# A minibinder interface with a ribosomal protein acetyltransferase

The target was [ribosomal protein bS18]-alanine N-acetyltransferase from *Candidatus* Symbiobacter mobilis.

Target sequence: MREDQLDAVLALECSAHASSWSREHFLDCLRSGYHAQCWMDGDALLGFVVAMSGVDEAHLLDLAIAPRYQRQGWGRVLLNAVDAWACDTGAYNIWLEVRASNTRAIHVYRTHGYRSVGIRKAYYPCPDGSMEDAIVMNLHLYPVTP

Starting minibinder: MSRSRRFSAAERAQRRHFYRLFMFFAKRFYRALRAHENDPNYPLSPARVRKARKQFRFNLKKAREYAPNPEDEEEVEMYEEYLDR

Predicted starting complex, target first:
């Protein structure tokens, strides 16, 4: 992900999530060594990921696919790229949170091998000011070396 | 700030969410740094120590910006003291 791609990234972020990341947050991530990757179809943004490497674990923080590319297997491609990146950092697992109401995303993650391991109550904001629970999911990896 | 800004219920909820996110990472990097300092079986390379300190500082600064109440501000201050050592 480059700074010159942020207009397209922000447009997709705003359309994909009820509670969106700001431009400043993406800039801070790019400058702070977060893993951020875009998929492009020519000049069109297909999707992006943002993830973070801890010491021996990884966290998938954001994943979005543009509406015209959804339901075409691109979710698996993006998740496979996150897996490869996480393995290269020496992570044993990948953590994520997902809105409890987002049954489609939960299904995609579960099909990829993520397992539900807990709930974070009142974790995600809603537009009306209420909060929604998060499902905590984990993928176990087989790293090459610690 | 030169004047108070009021946040909507949705804005307050979003700020709490980002506070929790940034504190989660700040604590993870803090614990890794402390483990490295206190456990000869938990070595980090100098490059990994620099990365962990940079990430701890960044995430803690962001947590300060989003801290929703005085108890959370006090928690942030406790971790900020580590950076001053």
């Amino acid at each position: 992900m480059r700074e010159d791609q942020l207009d397209a990234v922000l447009a997709l972020e705003c359309s994909a999530h009820a509670s969106s990341w700001s431009r400043e947050h993406f800039l801070d991530c790019l400058r702070s060594g977060y893993h951020a990757q875009c998929w492009m179809d020519g000049d069109a943004l297909l999707g992006f990921v943002v993830a973070m490497s801890g010491v021996d674990e990884a966290h998938l923080l954001d994943l979005a696919i543009a509406p015209r590319y959804q339901r075409q297997g691109w979710g698996r491609v993006l998740l496979n790229a996150v897996d490869a990146w996480a393995c290269d950092t020496g992570a044993y697992n990948i953590w994520l949170e997902v809105r409890a109401s987002n049954t489609r995303a939960i299904h995609v993650y579960r099909t990829h091998g993520y397992r539900s391991v807990g709930i974070r109550k009142a974790y995600y904001p809603c537009p009306d000011g209420s909060m929604e629970d998060a499902i905590v999911m984990n993928l176990h990896l087989y790293p090459v070396t610690p | 700030m030169s004047r108070s800004r009021r946040f909507s219920a949705a804005e307050r909820a979003q700020r709490r969410h980002f506070y929790r996110l940034f504190m989660f990472f700040a604590k993870r990097f803090y614990r890794a740094l402390r483990a490295h300092e206190n456990d000869p079986n938990y070595p980090l390379s100098p490059a990994r120590v620099r990365k962990a300190r940079k990430q701890f500082r960044f995430n803690l600064k962001k947590a300060r910006e989003y801290a929703p109440n005085p108890e959370d501000e006090e928690e942030v201050e406790m971790y900020e003291e580590y950076l001053d050592r």

All structures and effects described here came from computed models of the binding interface, not from measurements.

## The two helices and their aromatic contacts

The first variant changed asparagine 59 to aspartate and lysine 62 to arginine in the binder's second helix. Asn59 had hydrogen-bonded to target Tyr34, and Lys62 had formed a salt bridge with target Asp28. Predicted binding was essentially unchanged. Both replacements kept those interactions, which probably explains the tie. The starting design remained the baseline, the best design so far.

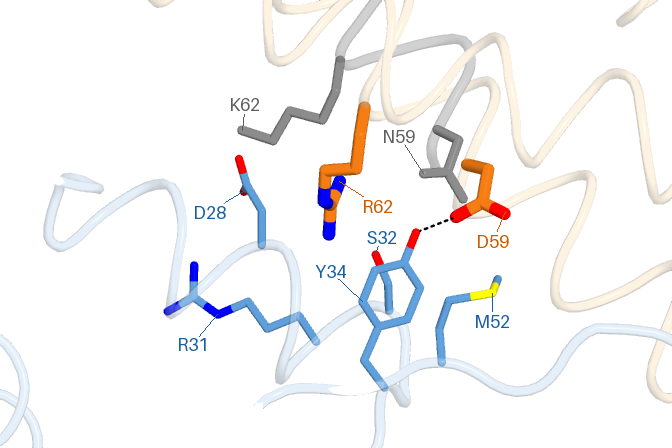
Lysine 62 to arginine and asparagine 59 to aspartate near target Asp28, Ser32 and Tyr34, with old side chains gray, new ones orange and target residues blue. Dashes in these pictures mark polar contacts in a single prediction; the description keeps to bonds found in a majority of the models.

In the first helix, glutamine 14 to lysine was paired with arginine 20 to glutamine. Gln14 had hydrogen-bonded to the backbone of target Ser20, and Arg20 to that of target Ala122 while resting against Tyr123. Predicted binding was stronger, and both mutations were kept. Lys14 preserved its backbone bond, whereas Gln20 retained only the Tyr123 contact, so the contacts did not explain the gain.

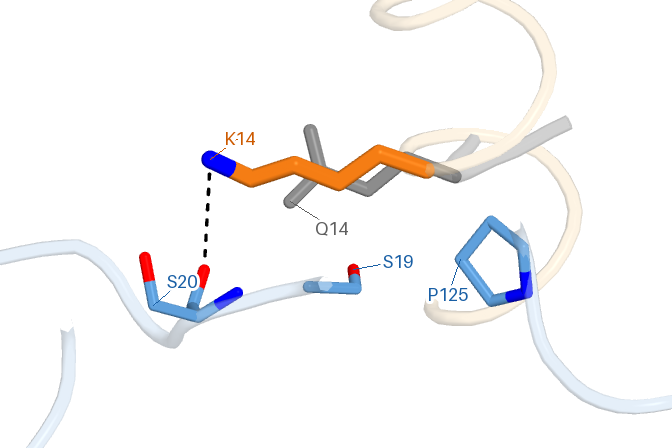
Glutamine 14 to lysine beside target Ser19, Ser20 and Pro125.

Tyrosine 66 to phenylalanine altered a second-helix ring that lay against target His25. The mutation was expected to help and joined the baseline. Phe66 kept the contact, suggesting that the ring sufficed without its hydroxyl. Small shifts elsewhere may have contributed: binder Arg16 met target Met131, binder Leu21 met target Trp21, and binder Gln20 bonded to the backbone of target Ala122.

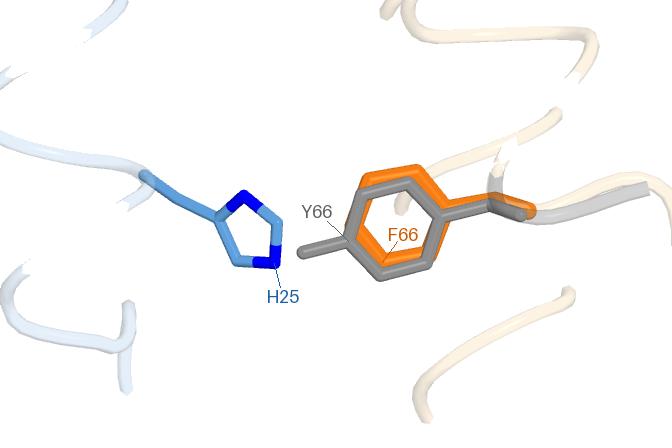
Tyrosine 66 to phenylalanine beside target His25.

Next came phenylalanine 18 to leucine and phenylalanine 24 to leucine, both in the first helix. Phe18 had contacted target Trp21, and Phe24 target His59 and Arg120. The pair was predicted to be helpful and was carried forward. Leu18 only grazed target His25, and Leu24 stayed against Arg120. The smaller side chains may have let their neighbors settle, since binder Leu21, Phe25 and Arg28 gained contacts with target Leu61, Tyr34 and His59, respectively.

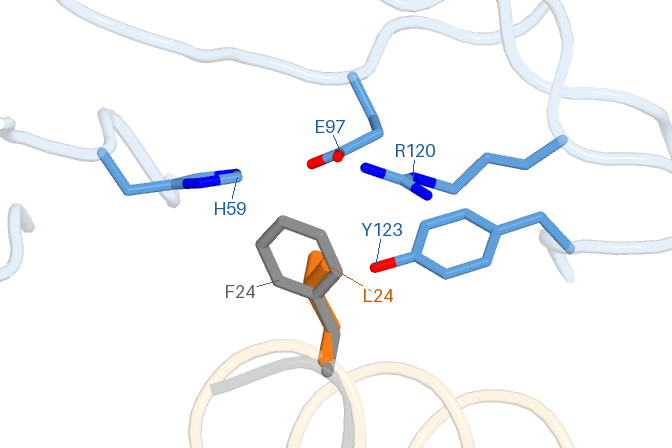
Phenylalanine 24 to leucine among target His59, Glu97, Arg120 and Tyr123.

Arginine 48 to threonine and glutamine 55 to lysine changed the second helix, where Arg48 had formed a salt bridge with target Asp56 and Gln55 had bonded to the backbone of target Ser32. Predicted binding held level, and neither was adopted. Thr48 lost the bridge, while Lys55 hydrogen-bonded to target Ser53 instead. Either the changes offset each other or the original bonds contributed little.

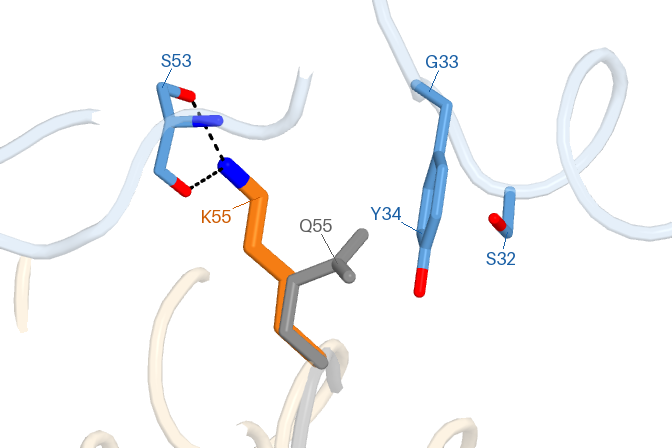
Glutamine 55 to lysine near target Ser32, Tyr34 and Ser53.

## Around target Cys29, Tyr34 and Pro125

Phenylalanine 22 to aspartate replaced a first-helix ring that rested on target Cys29. Predicted binding was far weaker, and the mutation was dropped. Asp22 found no lasting partner, and binder Leu21, Phe25 and Phe58 each lost a contact. A short, charged side chain probably left a gap and was costly to bury, especially with target Asp28 in the vicinity.

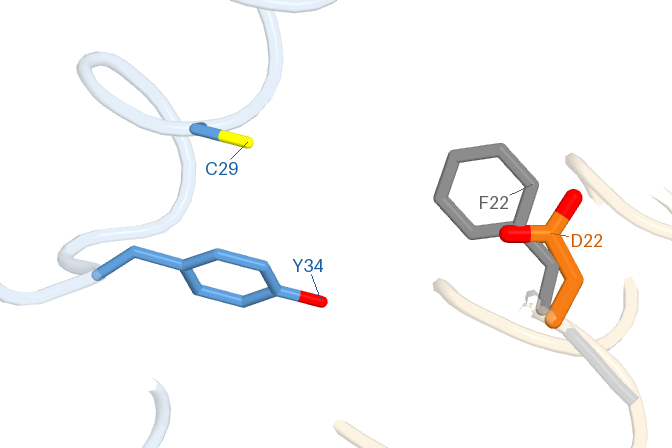
Phenylalanine 22 to aspartate near target Cys29 and Tyr34.

Another variant combined phenylalanine 58 to tyrosine with phenylalanine 66 to methionine. Phe58 had nestled among target Asp28, Cys29, Ser32 and Tyr34, while Phe66 covered target His25. Together they were expected to hurt, so the baseline stood. Tyr58 made only glancing contacts, and Met66 did not stay on the target. The added hydroxyl may have fitted poorly, or flexible methionine may have been a poor substitute for a flat ring.

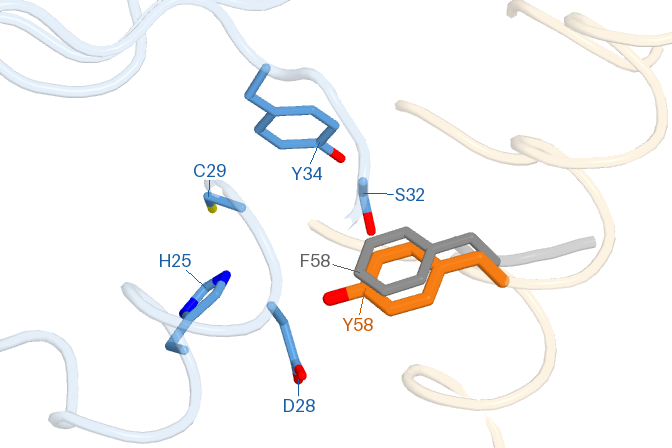
Phenylalanine 58 to tyrosine among target Asp28, Cys29, Ser32 and Tyr34.

Alanine 13 to leucine came with leucine 24 to methionine. In the first helix, Ala13 had touched target Pro125 and Gly129, and Leu24 target Arg120. This combination was predicted to be harmful and was set aside. Leu13 exchanged Pro125 for target Met131, and Met24 moved to target His59 and Glu97. Binder Arg16 lost Met131 and binder Gln20 its backbone bond, perhaps because the extra bulk displaced the helix.

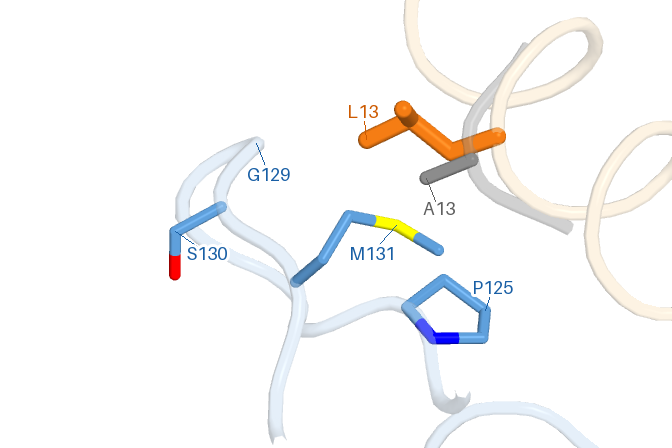
Alanine 13 to leucine beside target Pro125, Gly129 and Met131.

## The face of the target's sheet

Three mutations were made together: leucine 24 to glutamine, phenylalanine 25 to valine and phenylalanine 66 to tyrosine. Leu24 had touched target Arg120, Phe25 had spanned target Tyr34, Met52, His59 and Leu61, and Phe66 had met target His25. Predicted binding became much weaker, and all were discarded. Gln24 still reached Arg120, but Val25 kept only Met52 and Tyr66 drifted off the target. Valine, short and unfavorable in helices, was a plausible culprit, though it was not tested alone.

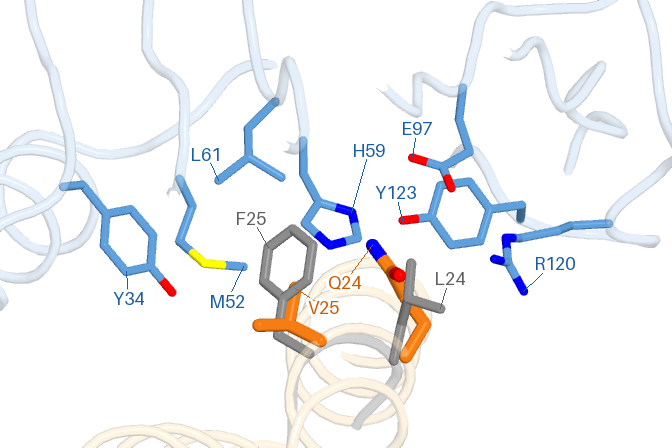
Phenylalanine 25 to valine and leucine 24 to glutamine near target Met52, His59, Leu61 and Arg120.

Arginine 28 to histidine and alanine 32 to glycine lay farther along the first helix. Arg28 had formed a salt bridge with target Glu57, bonded to His59 and leaned on Trp95, close to the like charge of Arg120. Ala32 had touched target Val55. The pair was predicted to be harmless but no better, and was not retained. His28 bonded to the Val55 backbone, Gly32 largely withdrew, and binder Tyr42 reached target Val55 and Asp56. These new contacts and reduced repulsion may have balanced the losses.

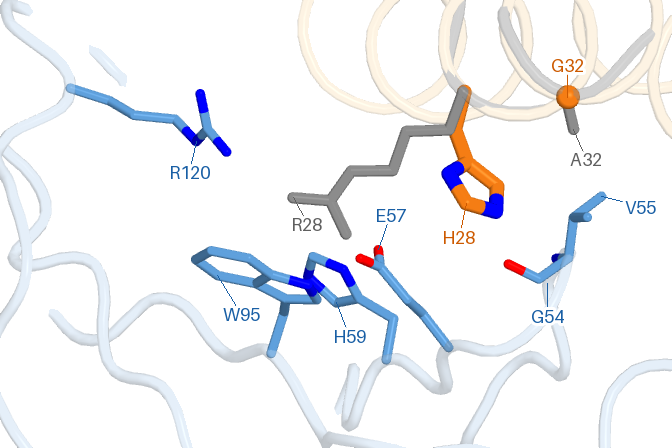
Arginine 28 to histidine and alanine 32 to glycine near target Val55, Glu57, His59 and Arg120.

Phenylalanine 22 to histidine, phenylalanine 25 to leucine and lysine 62 to glutamine were then combined. Phe22 had rested on target Cys29, Phe25 on target Tyr34, Met52, His59 and Leu61, and Lys62 had paired with target Asp28. Stronger binding was predicted, making this the new baseline. His22 hydrogen-bonded to target His25 and Tyr34, Leu25 retained Met52, His59 and Leu61, and Gln62 gave up the salt bridge. Unlike aspartate, histidine offered a ring with well-placed polar atoms, and leucine reached farther than valine. Both probably suited their sites, although no mutation could be credited individually.

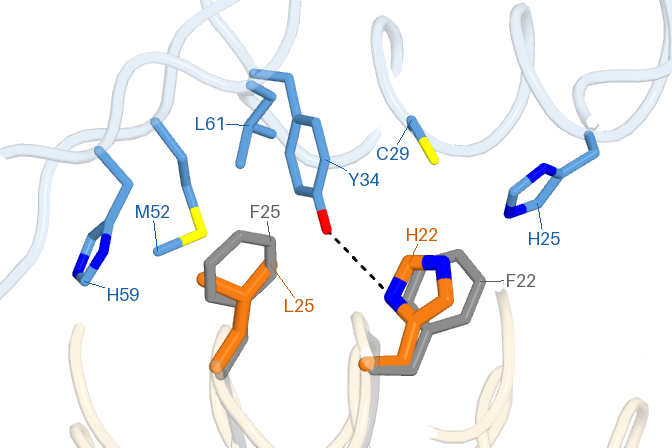
Phenylalanine 25 to leucine and phenylalanine 22 to histidine among target His25, Tyr34, Met52, His59 and Leu61.

## Target Arg120, Asp56 and the rim

Leucine 24 to serine accompanied lysine 51 to phenylalanine in the second helix. Leu24 had lain against target Arg120, while Lys51 only skimmed target Ser53. Predicted binding was weaker, and the baseline was kept. Phe51 settled against Ser53, but Ser24 scarcely reached Arg120 and binder Leu21 lost target Trp21. The added ring apparently did not make up for looser packing along the first helix.

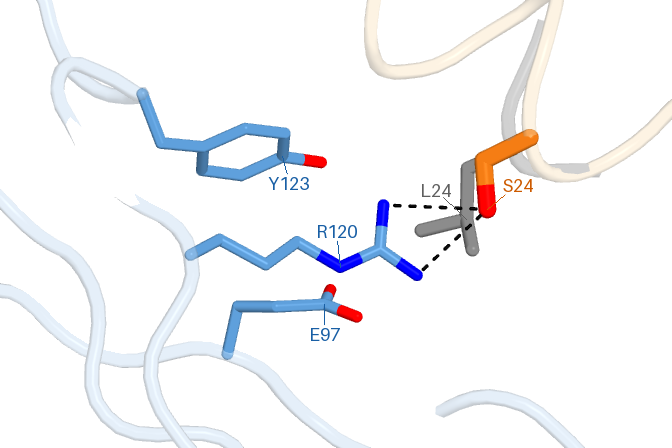
Leucine 24 to serine near target Glu97, Arg120 and Tyr123.

On its own, arginine 48 to lysine altered the binder's salt-bridge partner for target Asp56. It was predicted to be neutral and was not taken up. Lys48 formed the same bridge, so either positive side chain appeared adequate.

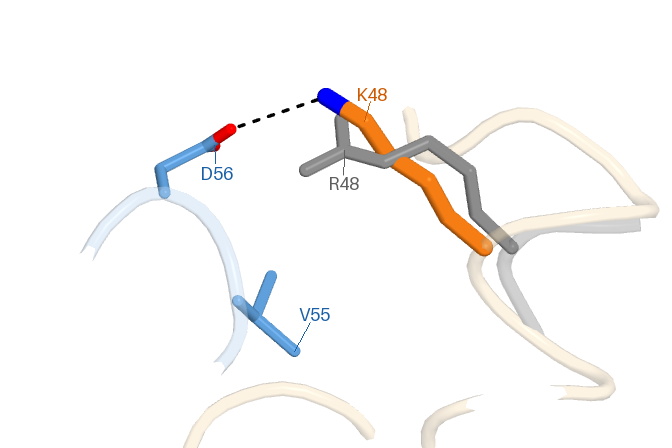
Arginine 48 to lysine beside target Val55 and Asp56.

Leucine 24 to serine and arginine 48 to lysine were then joined by glutamate 65 to lysine. Leu24 had contacted target Arg120 and Arg48 target Asp56, whereas Glu65, in the second helix, had no regular partner. Predicted binding hardly moved, leaving the baseline in place. Lys48 kept the bridge, and Lys65 brushed target Asp28. This time Ser24 hydrogen-bonded to Arg120, possibly compensating for the lost packing and suggesting that serine's effect depended on context.

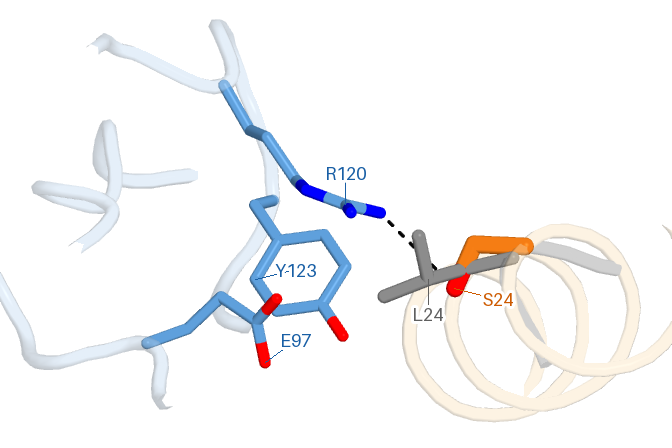
Leucine 24 to serine, with target Glu97, Arg120 and Tyr123.

A related variant carried arginine 48 to lysine, arginine 50 to alanine and glutamate 65 to lysine. Of these second-helix residues, only Arg48 had engaged the target, at Asp56. The set was expected neither to help nor to hurt and was left out. The bridge survived, Ala50 stayed clear, and Lys65 only approached target Asp28, so the mutated positions probably changed little at the interface.

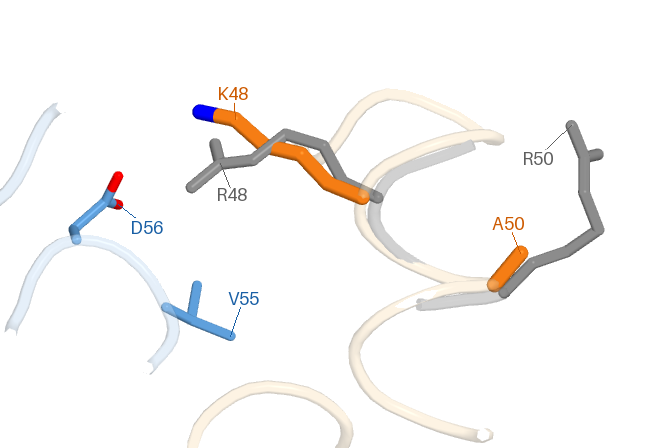
Arginine 48 to lysine and arginine 50 to alanine, with target Val55 and Asp56.

Alanine 9 to lysine lengthened a first-helix residue at the fringe of target Asp128 and Gly129. Predicted binding stayed about the same, and the baseline held. Lys9 remained marginal and formed no salt bridge, presumably because its charge stayed in solvent.

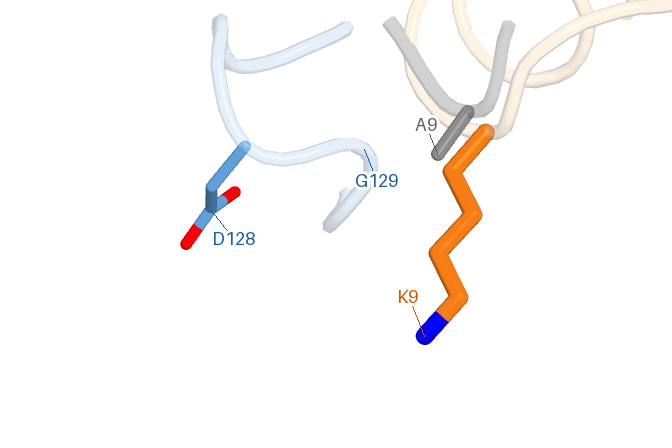
Alanine 9 to lysine near target Asp128 and Gly129.

## The resulting interface

The best design was the baseline that introduced His22. It carried Lys14, Leu18, Gln20, His22, Leu24, Leu25, Gln62 and Phe66, and its predicted binding was far stronger than at the start, with a confidently modelled interface.

Final minibinder: MSRSRRFSAAERAKRRHLYQLHMLLAKRFYRALRAHENDPNYPLSPARVRKARKQFRFNLKQAREFAPNPEDEEEVEMYEEYLDR

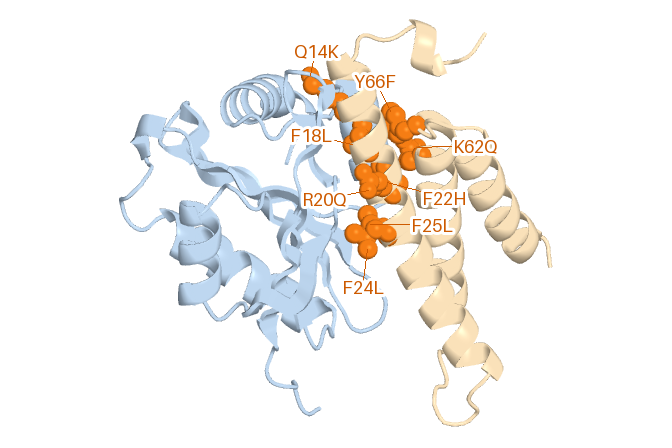
The final complex, with the target pale blue, the binder pale orange and side chains that differ from the start as orange spheres.

The predictions favored a first helix with nonpolar side chains of fitting size: Ala13 by target Pro125, Leu21 on target Trp21, Leu24 on target Arg120, and Leu25 over target Met52, His59 and Leu61. Binder position 22 suited a ring, with histidine able to bond to target His25 and Tyr34. Binder His17, never varied, and Gln20 bonded to the target backbone at Tyr123 and Ala122. In the second helix, phenylalanine was favored at 58, by target Cys29 and Tyr34, and at 66, on target His25.

The salt bridges from binder positions 28, 48 and 62 appeared replaceable, and added charge at the rim brought no predicted gain. The clearest substitutions to avoid were aspartate at 22 and tyrosine in place of Phe66. With less certainty, because they came in combinations, the predictions also disfavored bulk at 13, valine at 25, tyrosine at 58 and methionine at 66.